# A nanobody against a DUF3783 domain-containing protein

The target was a DUF3783 domain-containing protein from Bacillota.

Target sequence: MNAKLIIYRKEKIQNYESLKQLCLLMNIEIILLNEQMTQNKVKDILNKKIKKTKKNNLEAAVVVFSNVASLQMDQILSKLKNNSTLCLKAVVTATNYNWTFEKLVLHLLEEYQKNK

Starting nanobody, numbered sequentially like the target: QVQLQESGGGLVQAGGSLRLSCAASGSTSSINAMGWYRQAPGKEREFVAGILRSGSTNYADSVKGRFTISRDNAKNTVYLQMNSLKPEDTAVYYCAVSNRNAGPEVLQYPGLYDYWGQGTQVTVSS

Folding the sequences together gives this model.
């Protein structure tokens, strides 16, 4: 299975170009989402079967890790340490694989609000 | 800009209990994730347990049912209650914290954490 990162709002990720080069080096595919793709299921995004959906502007940058090895994960997380903008992070699980990306993000935002 | 002070380590007989504490000071208002890692001589550092400000937790399989992580948000302090200790639990235990937002499943990755303590020795004798 191929290692992948789903990234929503790359423009909010301060060192995105450095992250992109690291992923290229590690053979990790980046899948970029915009606001017209958020109602696709995570599984369909990972399989590159993305349809244009109703525009929905989610308020955070999001990075979702799929099949990324632990050492690669640590390196990517280190690249994200200096990001000043809210950046939600998740790992694909058997449960959230079947969720829409929007549902995943709303779930992460609920956790964030509880932590305020 | 965050300082961590660990306490509660020591020598204990197998089957015994210890409670570790880690108090965070400095710029603590944004601390979200708090966790414990351990490293035995000659081994790689490994995840033990993590907790988010919300109370959501994650545990390594090797400690589930025996260890309990908790936190006091008012004191910016994380605790690790270690019960039914085994010689295999002998290690230096490190506290770590992060201000980053993440789901509980990310707690196990050291790259999440921005600040680390100096560690406290736990020795479990048979």
């Amino acid at each position: 299975m191929n290692a992948k990162l789903i990234i929503y709002r790359k423009e909010k990720i301060q060192n995105y170009e450095s992250l992109k080069q690291l992923c290229l080096l590690m053979n990790i595919e980046i899948i970029l989402l915009n606001e017209q793709m958020t109602q696709n299921k995570v599984k369909d995004i990972l399989n590159k079967k993305i349809k244009k959906t109703k525009k929905n502007n989610l308020e955070a940058a999001v990075v979702v890790f799929s099949n990324v090895a632990s050492l690669q994960m640590d390196q990517i997380l280190s690249k994200l340490k200096n990001n000043s903008t809210l950046c939600l992070k998740a790992v694909v699980t058997a449960t959230n694989y079947n969720w829409t990306f929007e549902k995943l993000v709303l779930h992460l935002l609920e956790e964030y609000q509880k932590n305020k | 800009q965050v300082q961590l002070q660990e306490s509660g380590g020591g020598l204990v007989q197998a089957g015994g209990s210890l409670r570790l504490s880690c108090a965070a000071s400095g710029s603590t208002s944004s601390i979200n994730a708090m966790g414990w890692y351990r490293q035995a001589p000659g081994k790689e550092r490994e995840f033990v347990a993590g907790i988010l400000r919300s109370g959501s937790t994650n545990y390594a399989d090797s400690v589930k049912g025996r260890f309990t992580i908790s936190r006091d948000n008012a004191k910016n302090t994380v605790y690790l209650q270690m019960n039914s200790l085994k010689p295999e639990d002998t290690a230096v235990y490190y506290c770590a914290v992060s201000n980053r937002n993440a789901g509980p499943e990310v707690l196990q990755y050291p790259g999440l954490y921005d600040y680390w303590g100096q560690g406290t020795q736990v020795t479990v004798s048979s």

All complexes described here were computer models, and every binding outcome was a prediction drawn from them rather than a measurement.

## CDR3 beside the target's Lys81 and Lys89

The first variant combined two CDR3 mutations, Arg100 to Leu and Ala102 to Val. Arg100 had hydrogen-bonded to the backbone of target Leu77 and rested against Lys81, while Ala102 only grazed Lys89. In this variant, predicted recognition of the target was far better, and it became the running best. Leu100 lay against both lysines, and Val102 against Lys89. Removing a positive charge near the lysines and adding nonpolar contact may both have helped, but their shares could not be separated.

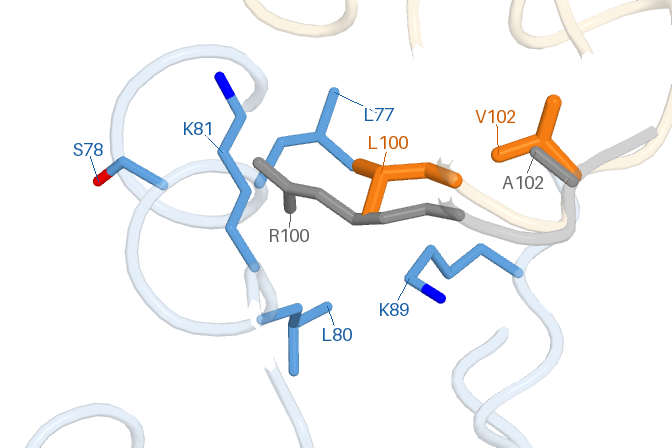
Arg100 to Leu and Ala102 to Val near target Leu77, Lys81 and Lys89, with old side chains gray, new ones orange and target residues blue. Each close-up shows one of several predicted models, with close polar atoms joined by dashes; the text goes by what most predictions agree on, which may be fewer bonds.

Binder Leu100, in contact with those two lysines, was next changed to Trp. What this did, basically, was sharply reduce predicted binding, so Leu stayed. Trp100 touched more of the target, adding Leu77 and Leu80, but binder Asp114 lost contact with Lys81. The large ring probably crowded the site.

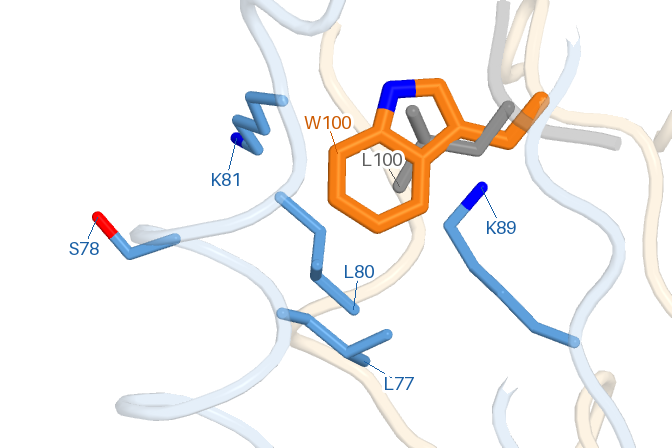
Leu100 to Trp, with target Leu77, Leu80, Lys81 and Lys89.

Another variant changed the same Leu100 to Asp. With this mutation, predicted binding improved, and the variant became the running best. Asp100 gave up the Lys81 contact but formed a salt bridge with target Lys89, and binder Val106 settled against Leu77. A negative charge apparently suited this lysine-rich patch better than a neutral side chain.

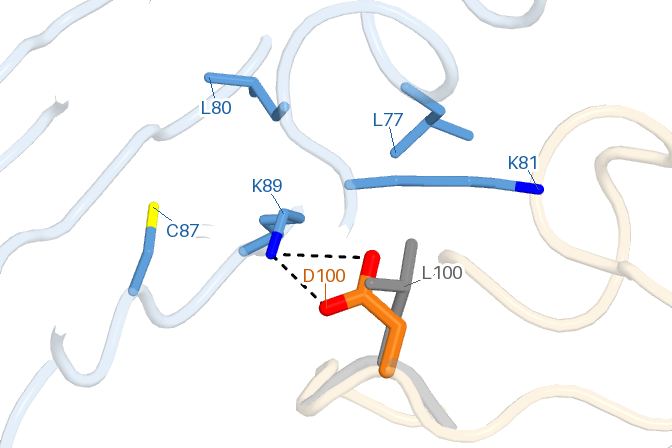
Leu100 to Asp, with target Leu77, Lys81 and Lys89.

Binder Val102, which leaned on target Lys89, was mutated to Trp. This binder was a far weaker predicted hit than the running best and was dropped. The complex could not be modeled reliably, so there were no new contacts to interpret, though the ring may simply have been too large.

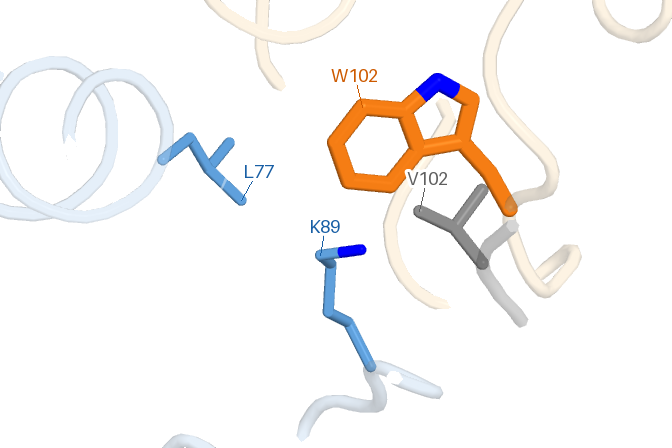
Val102 to Trp, with target Leu77 and Lys89.

Binder Asp100, the salt-bridge partner of target Lys89, was then changed to Glu. Modeling suggested that the binder gained affinity for the target, and Glu100 was carried forward. It kept the salt bridge, reached Lys81 and hydrogen-bonded to the backbone of Asn82. The extra methylene likely let one side chain engage both the target's strand and the nearby loop.

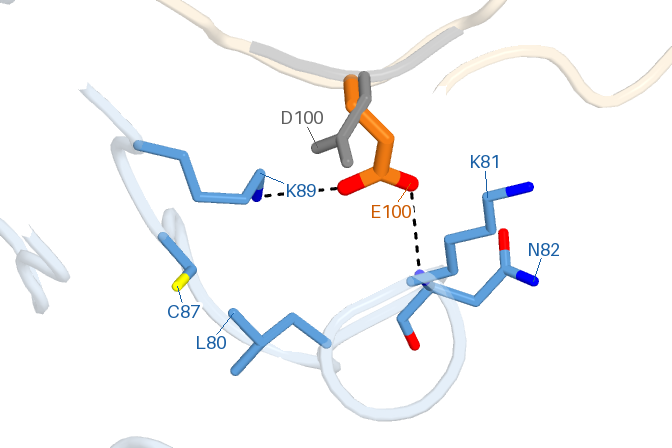
Asp100 to Glu, with target Lys81, Asn82 and Lys89.

Binder Gly103, whose backbone hydrogen-bonded to that of target Lys89, was mutated to Phe. In this variant, predicted recognition was far poorer, and Gly was retained. The backbone bond survived and the ring met target Ala90, Leu104, His107 and Leu108, but binder Glu100 no longer lay against Lys89. The loop may have needed glycine's small size or backbone freedom to sit well.

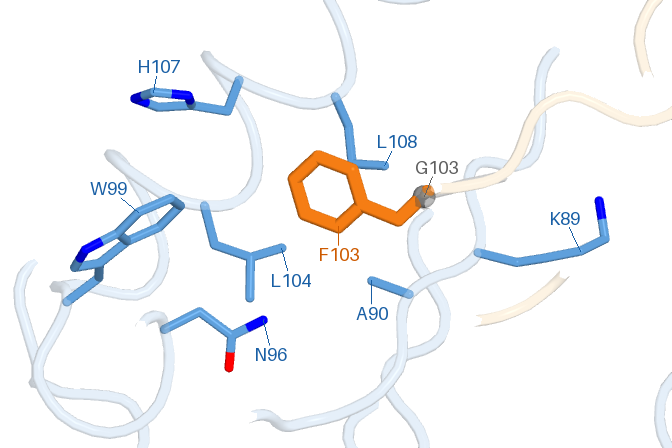
Gly103 to Phe, with target Lys89, Ala90, Leu104, His107 and Leu108.

## CDR2 and CDR1 at the target's C-terminal end

In CDR2, Ser56, a hydrogen-bond partner of target Glu111, was changed to Lys. The mutation essentially left predicted binding as it was and was not adopted. Lys56 only brushed His107 and Glu111, while binder Leu52 made firmer contact with Glu111. No salt bridge appeared, so placing opposite charges near each other was apparently not enough.

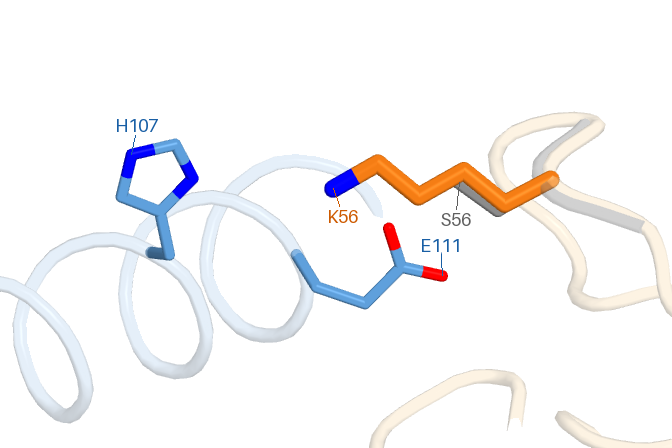
Ser56 to Lys, with target His107 and Glu111.

In CDR1, Asn32, which hydrogen-bonded to target Asn115, was mutated to Ser. Predicted binding was essentially unaffected, and Asn stayed. The shorter Ser32 hardly reached Asn115, suggesting that the original hydrogen bond contributed little.

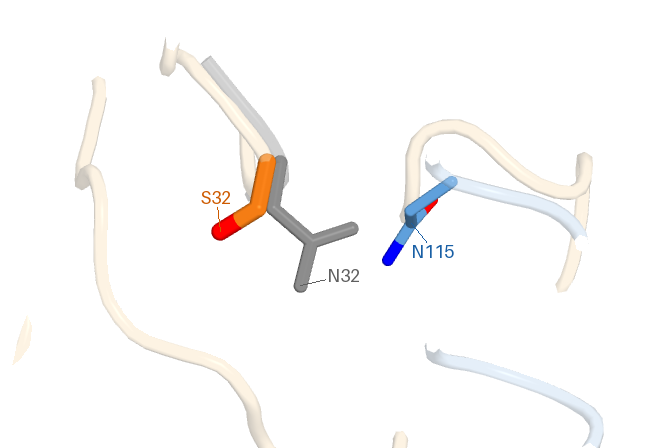
Asn32 to Ser, with target Asn115.

## CDR3 around the target's lysines and the Ser70 to Leu77 helix

Binder Tyr113, in marginal contact with target Lys81, was changed to Trp. The result was a predicted hit comparable to the running best, which stood. The backbones of binder Trp113 and Leu112 hydrogen-bonded to Lys81, while Asp114 lost its contact there. These changes may have offset one another.

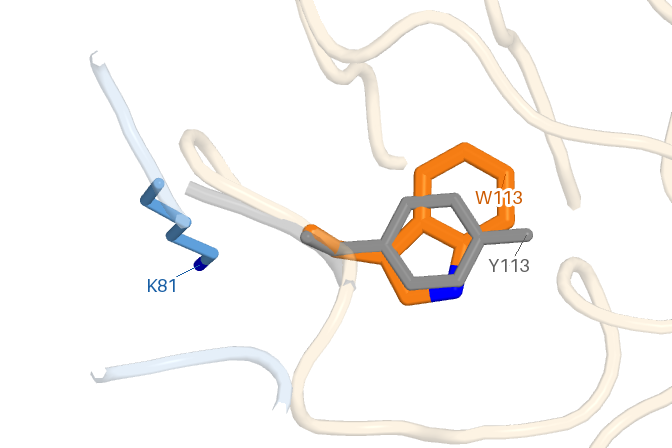
Tyr113 to Trp, with target Lys81.

Binder Val102, still resting against target Lys89, was mutated to Leu. Modeling suggested that the binder lost a great deal of affinity, so Val remained. As with Trp, no trustworthy bound arrangement emerged. Since Ala and Val had both been accommodated, the position probably had room only for a compact side chain.

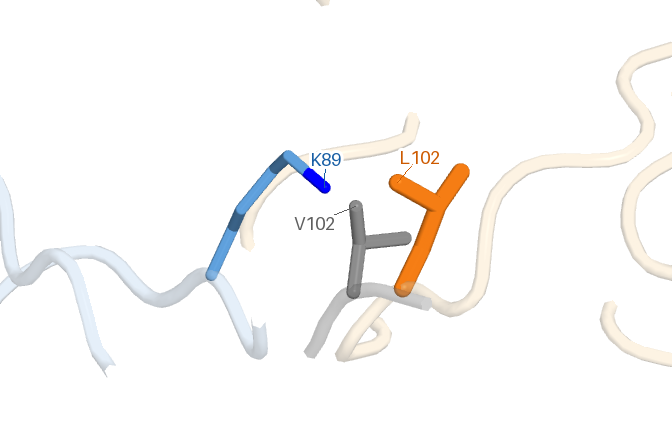
Val102 to Leu, with target Lys89.

Binder Tyr109, lying against Ser70 and Met73 of the target helix, was changed to Phe. In this variant, predicted recognition was intact but no better, and Tyr was kept. Phe109 made the same two contacts, suggesting that the hydroxyl was dispensable.

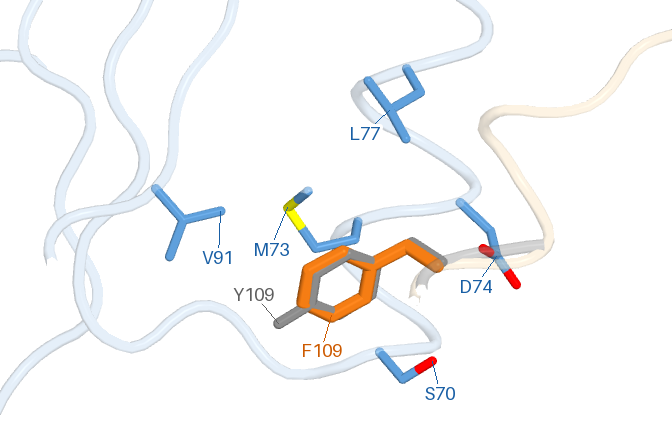
Tyr109 to Phe, with target Ser70, Met73 and Leu77.

The next variant paired Glu100 to Leu with Tyr113 to Lys. Glu100 had engaged target Lys81, Asn82 and Lys89, whereas Tyr113 just skimmed Lys81. Together, the mutations greatly reduced predicted binding, and neither was kept. Leu100 touched only Lys81, Lys113 found no stable partner, and binder Gly111 and Asp114 lost their contacts with Lys81. Losing the salt bridge probably hurt, in line with the earlier results at position 100. Lys113 may also have been repelled by Lys81, but it was not tested alone.

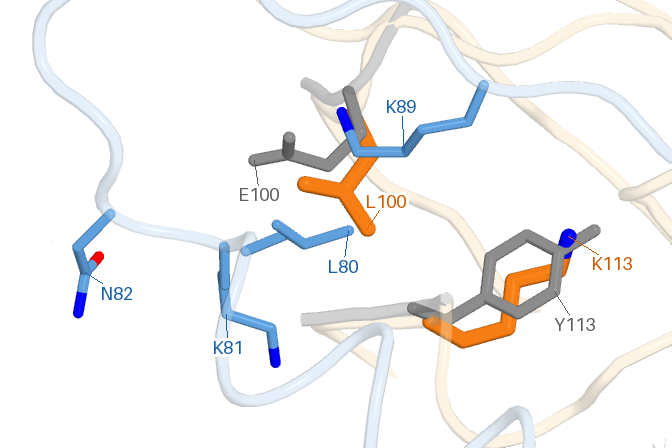
Glu100 to Leu and Tyr113 to Lys, with target Lys81, Asn82 and Lys89.

Binder Tyr109, with its ring against target Ser70 and Met73, was then mutated to Asn. Predicted binding suffered, and the running best was unchanged. Asn109 hydrogen-bonded to Ser70 and still touched Met73, but a small polar group probably covered this part of the helix less well than either aromatic ring.

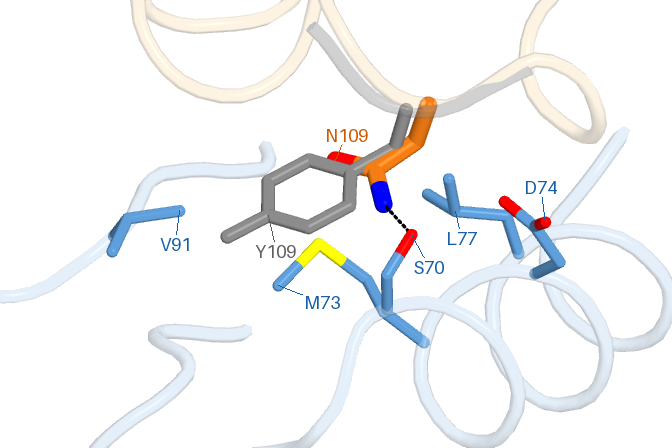
Tyr109 to Asn, with target Ser70, Met73 and Leu77.

Neighboring Pro110, which sat against target Asp74, was changed to Leu. This binder was a comparable predicted hit to the running best and was not taken forward. Leu110 hydrogen-bonded to Asp74 through its backbone, which has the amide hydrogen that proline lacks, and binder Tyr109 reached Leu77. These gains may have been balanced by the loss of proline's rigidity.

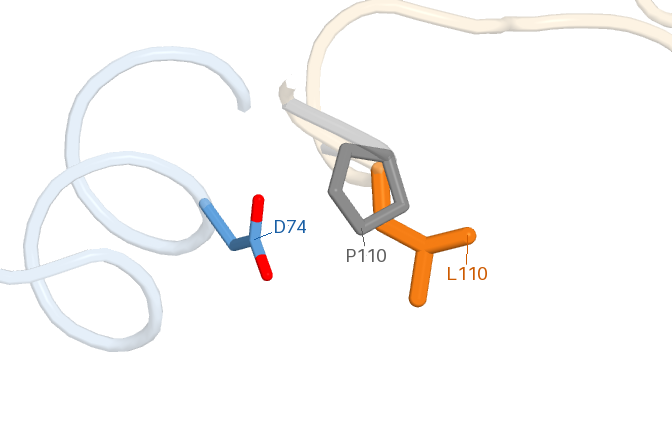
Pro110 to Leu, with target Asp74.

## CDR2 and CDR3 near the target's Glu111 and Tyr112

In CDR2, Leu52, in light contact with target Glu111, was mutated to Phe. Modeling suggested that the binder lost affinity, so Leu stayed. Phe52 pressed against Glu111 and binder Ser54 gained a hydrogen bond to Asn115, but in CDR3, Glu100 and Asp114 no longer rested against Lys89 and Lys81, respectively. The bulkier ring may have shifted the binder at the expense of more valuable contacts.

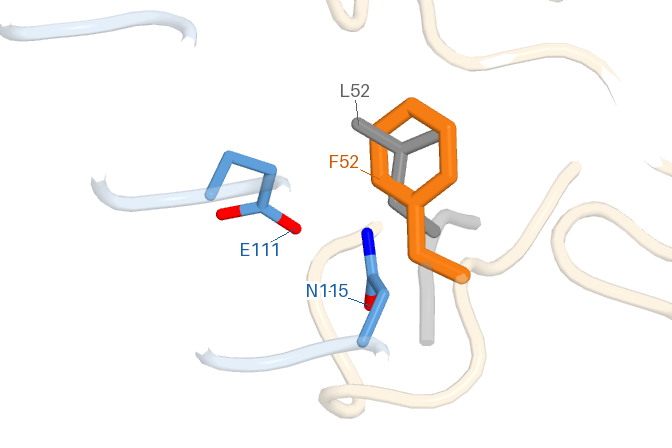
Leu52 to Phe, with target Glu111 and Asn115.

In CDR3, Asn101 was changed to Pro. It had touched target Leu86 and Tyr112 and shared a backbone hydrogen bond with Lys89. In this variant, predicted recognition was better, and it became the running best. Pro101 preserved those interactions and added Leu88. Elsewhere, binder Arg53 gained contacts with Asn115 and Lys116, and Asn32 traded its hydrogen bond to Asn115 for contact with Tyr112. Proline's nonpolar ring likely suited this hydrophobic patch and may have stiffened the loop in its bound shape.

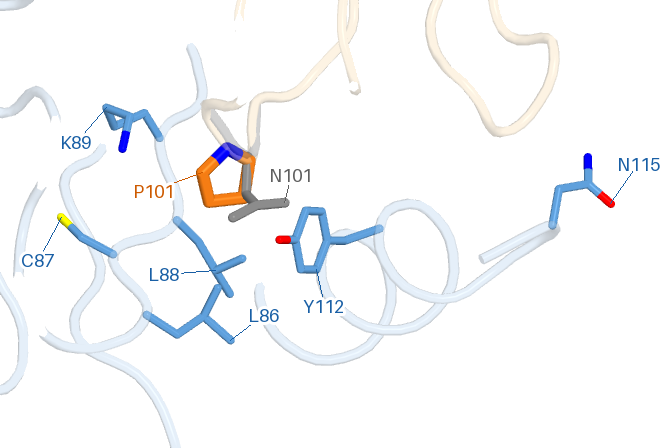
Asn101 to Pro, with target Leu86, Leu88, Lys89 and Tyr112.

## CDR3 against the target's Met73 and Leu77

Tyr109 to Phe was tried again with Pro101 in place, where the binder's tyrosine touched target Ser70, Met73 and Leu77. The mutation basically left predicted binding as it was, and Tyr was retained. Phe109 kept Ser70 and Met73 but not Leu77, and binder Tyr113 lost a backbone hydrogen bond to Lys81. The ring again seemed to matter more than the hydroxyl.

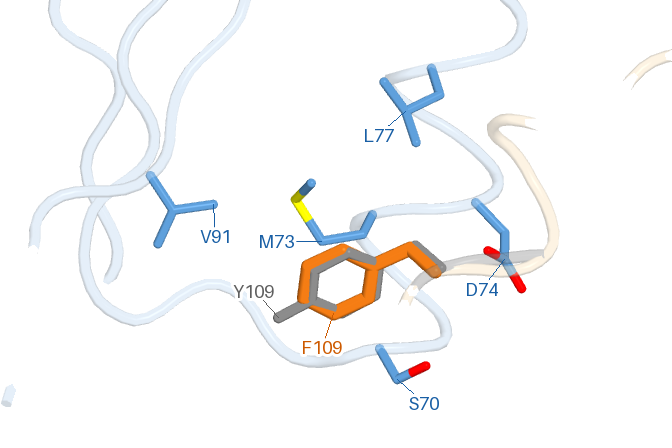
Tyr109 to Phe, with target Ser70, Met73 and Leu77.

## The complex as a whole

The best design carried Arg100 to Glu, Asn101 to Pro and Ala102 to Val. Its interface was modeled with confidence, and its predicted binding was far better than that of the starting nanobody.

Final sequence: QVQLQESGGGLVQAGGSLRLSCAASGSTSSINAMGWYRQAPGKEREFVAGILRSGSTNYADSVKGRFTISRDNAKNTVYLQMNSLKPEDTAVYYCAVSNEPVGPEVLQYPGLYDYWGQGTQVTVSS

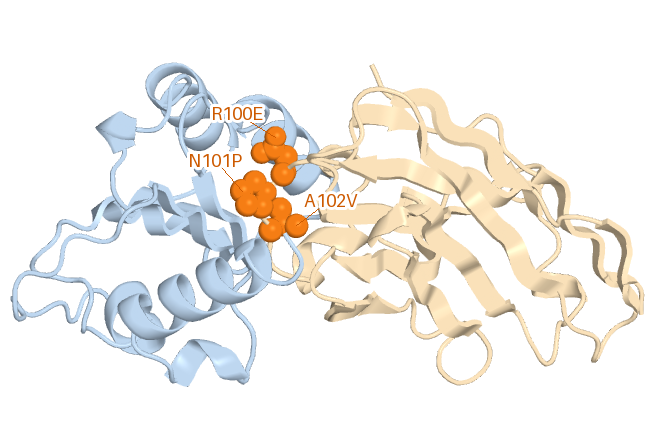
The whole final complex, with the target pale blue, the binder pale orange and the side chains that differ from the start as orange spheres.

The predictions favored a close fit between binder positions 100 to 103 and the target strand around Lys89. Position 100 did best with an acid, preferably Glu, which bridged to Lys89 and also reached Lys81 and Asn82. Position 101 favored Pro against target Leu86, Leu88 and Tyr112. Position 102 suited a compact residue such as Val, although its advantage over Ala was never isolated, and position 103 favored Gly over Phe.

Farther along CDR3, the models preferred an aromatic ring at 109, either Tyr or Phe, against target Ser70 and Met73. Binder Val106 covered Leu77 and Ala90, Asp114 formed a salt bridge with Lys81, and CDR2 held Glu111 and the target's C-terminal tail. Binder positions 32, 56, 110 and 113 each tolerated a single mutation without predicted gain.

The predictions argued against added bulk at binder positions 52, 102 and 103, Trp at 100, a small polar residue at 109, and giving up the acid beside the target's lysines. Extra contacts from a larger side chain did not pay off when they came with looser contact at Lys81 or Lys89.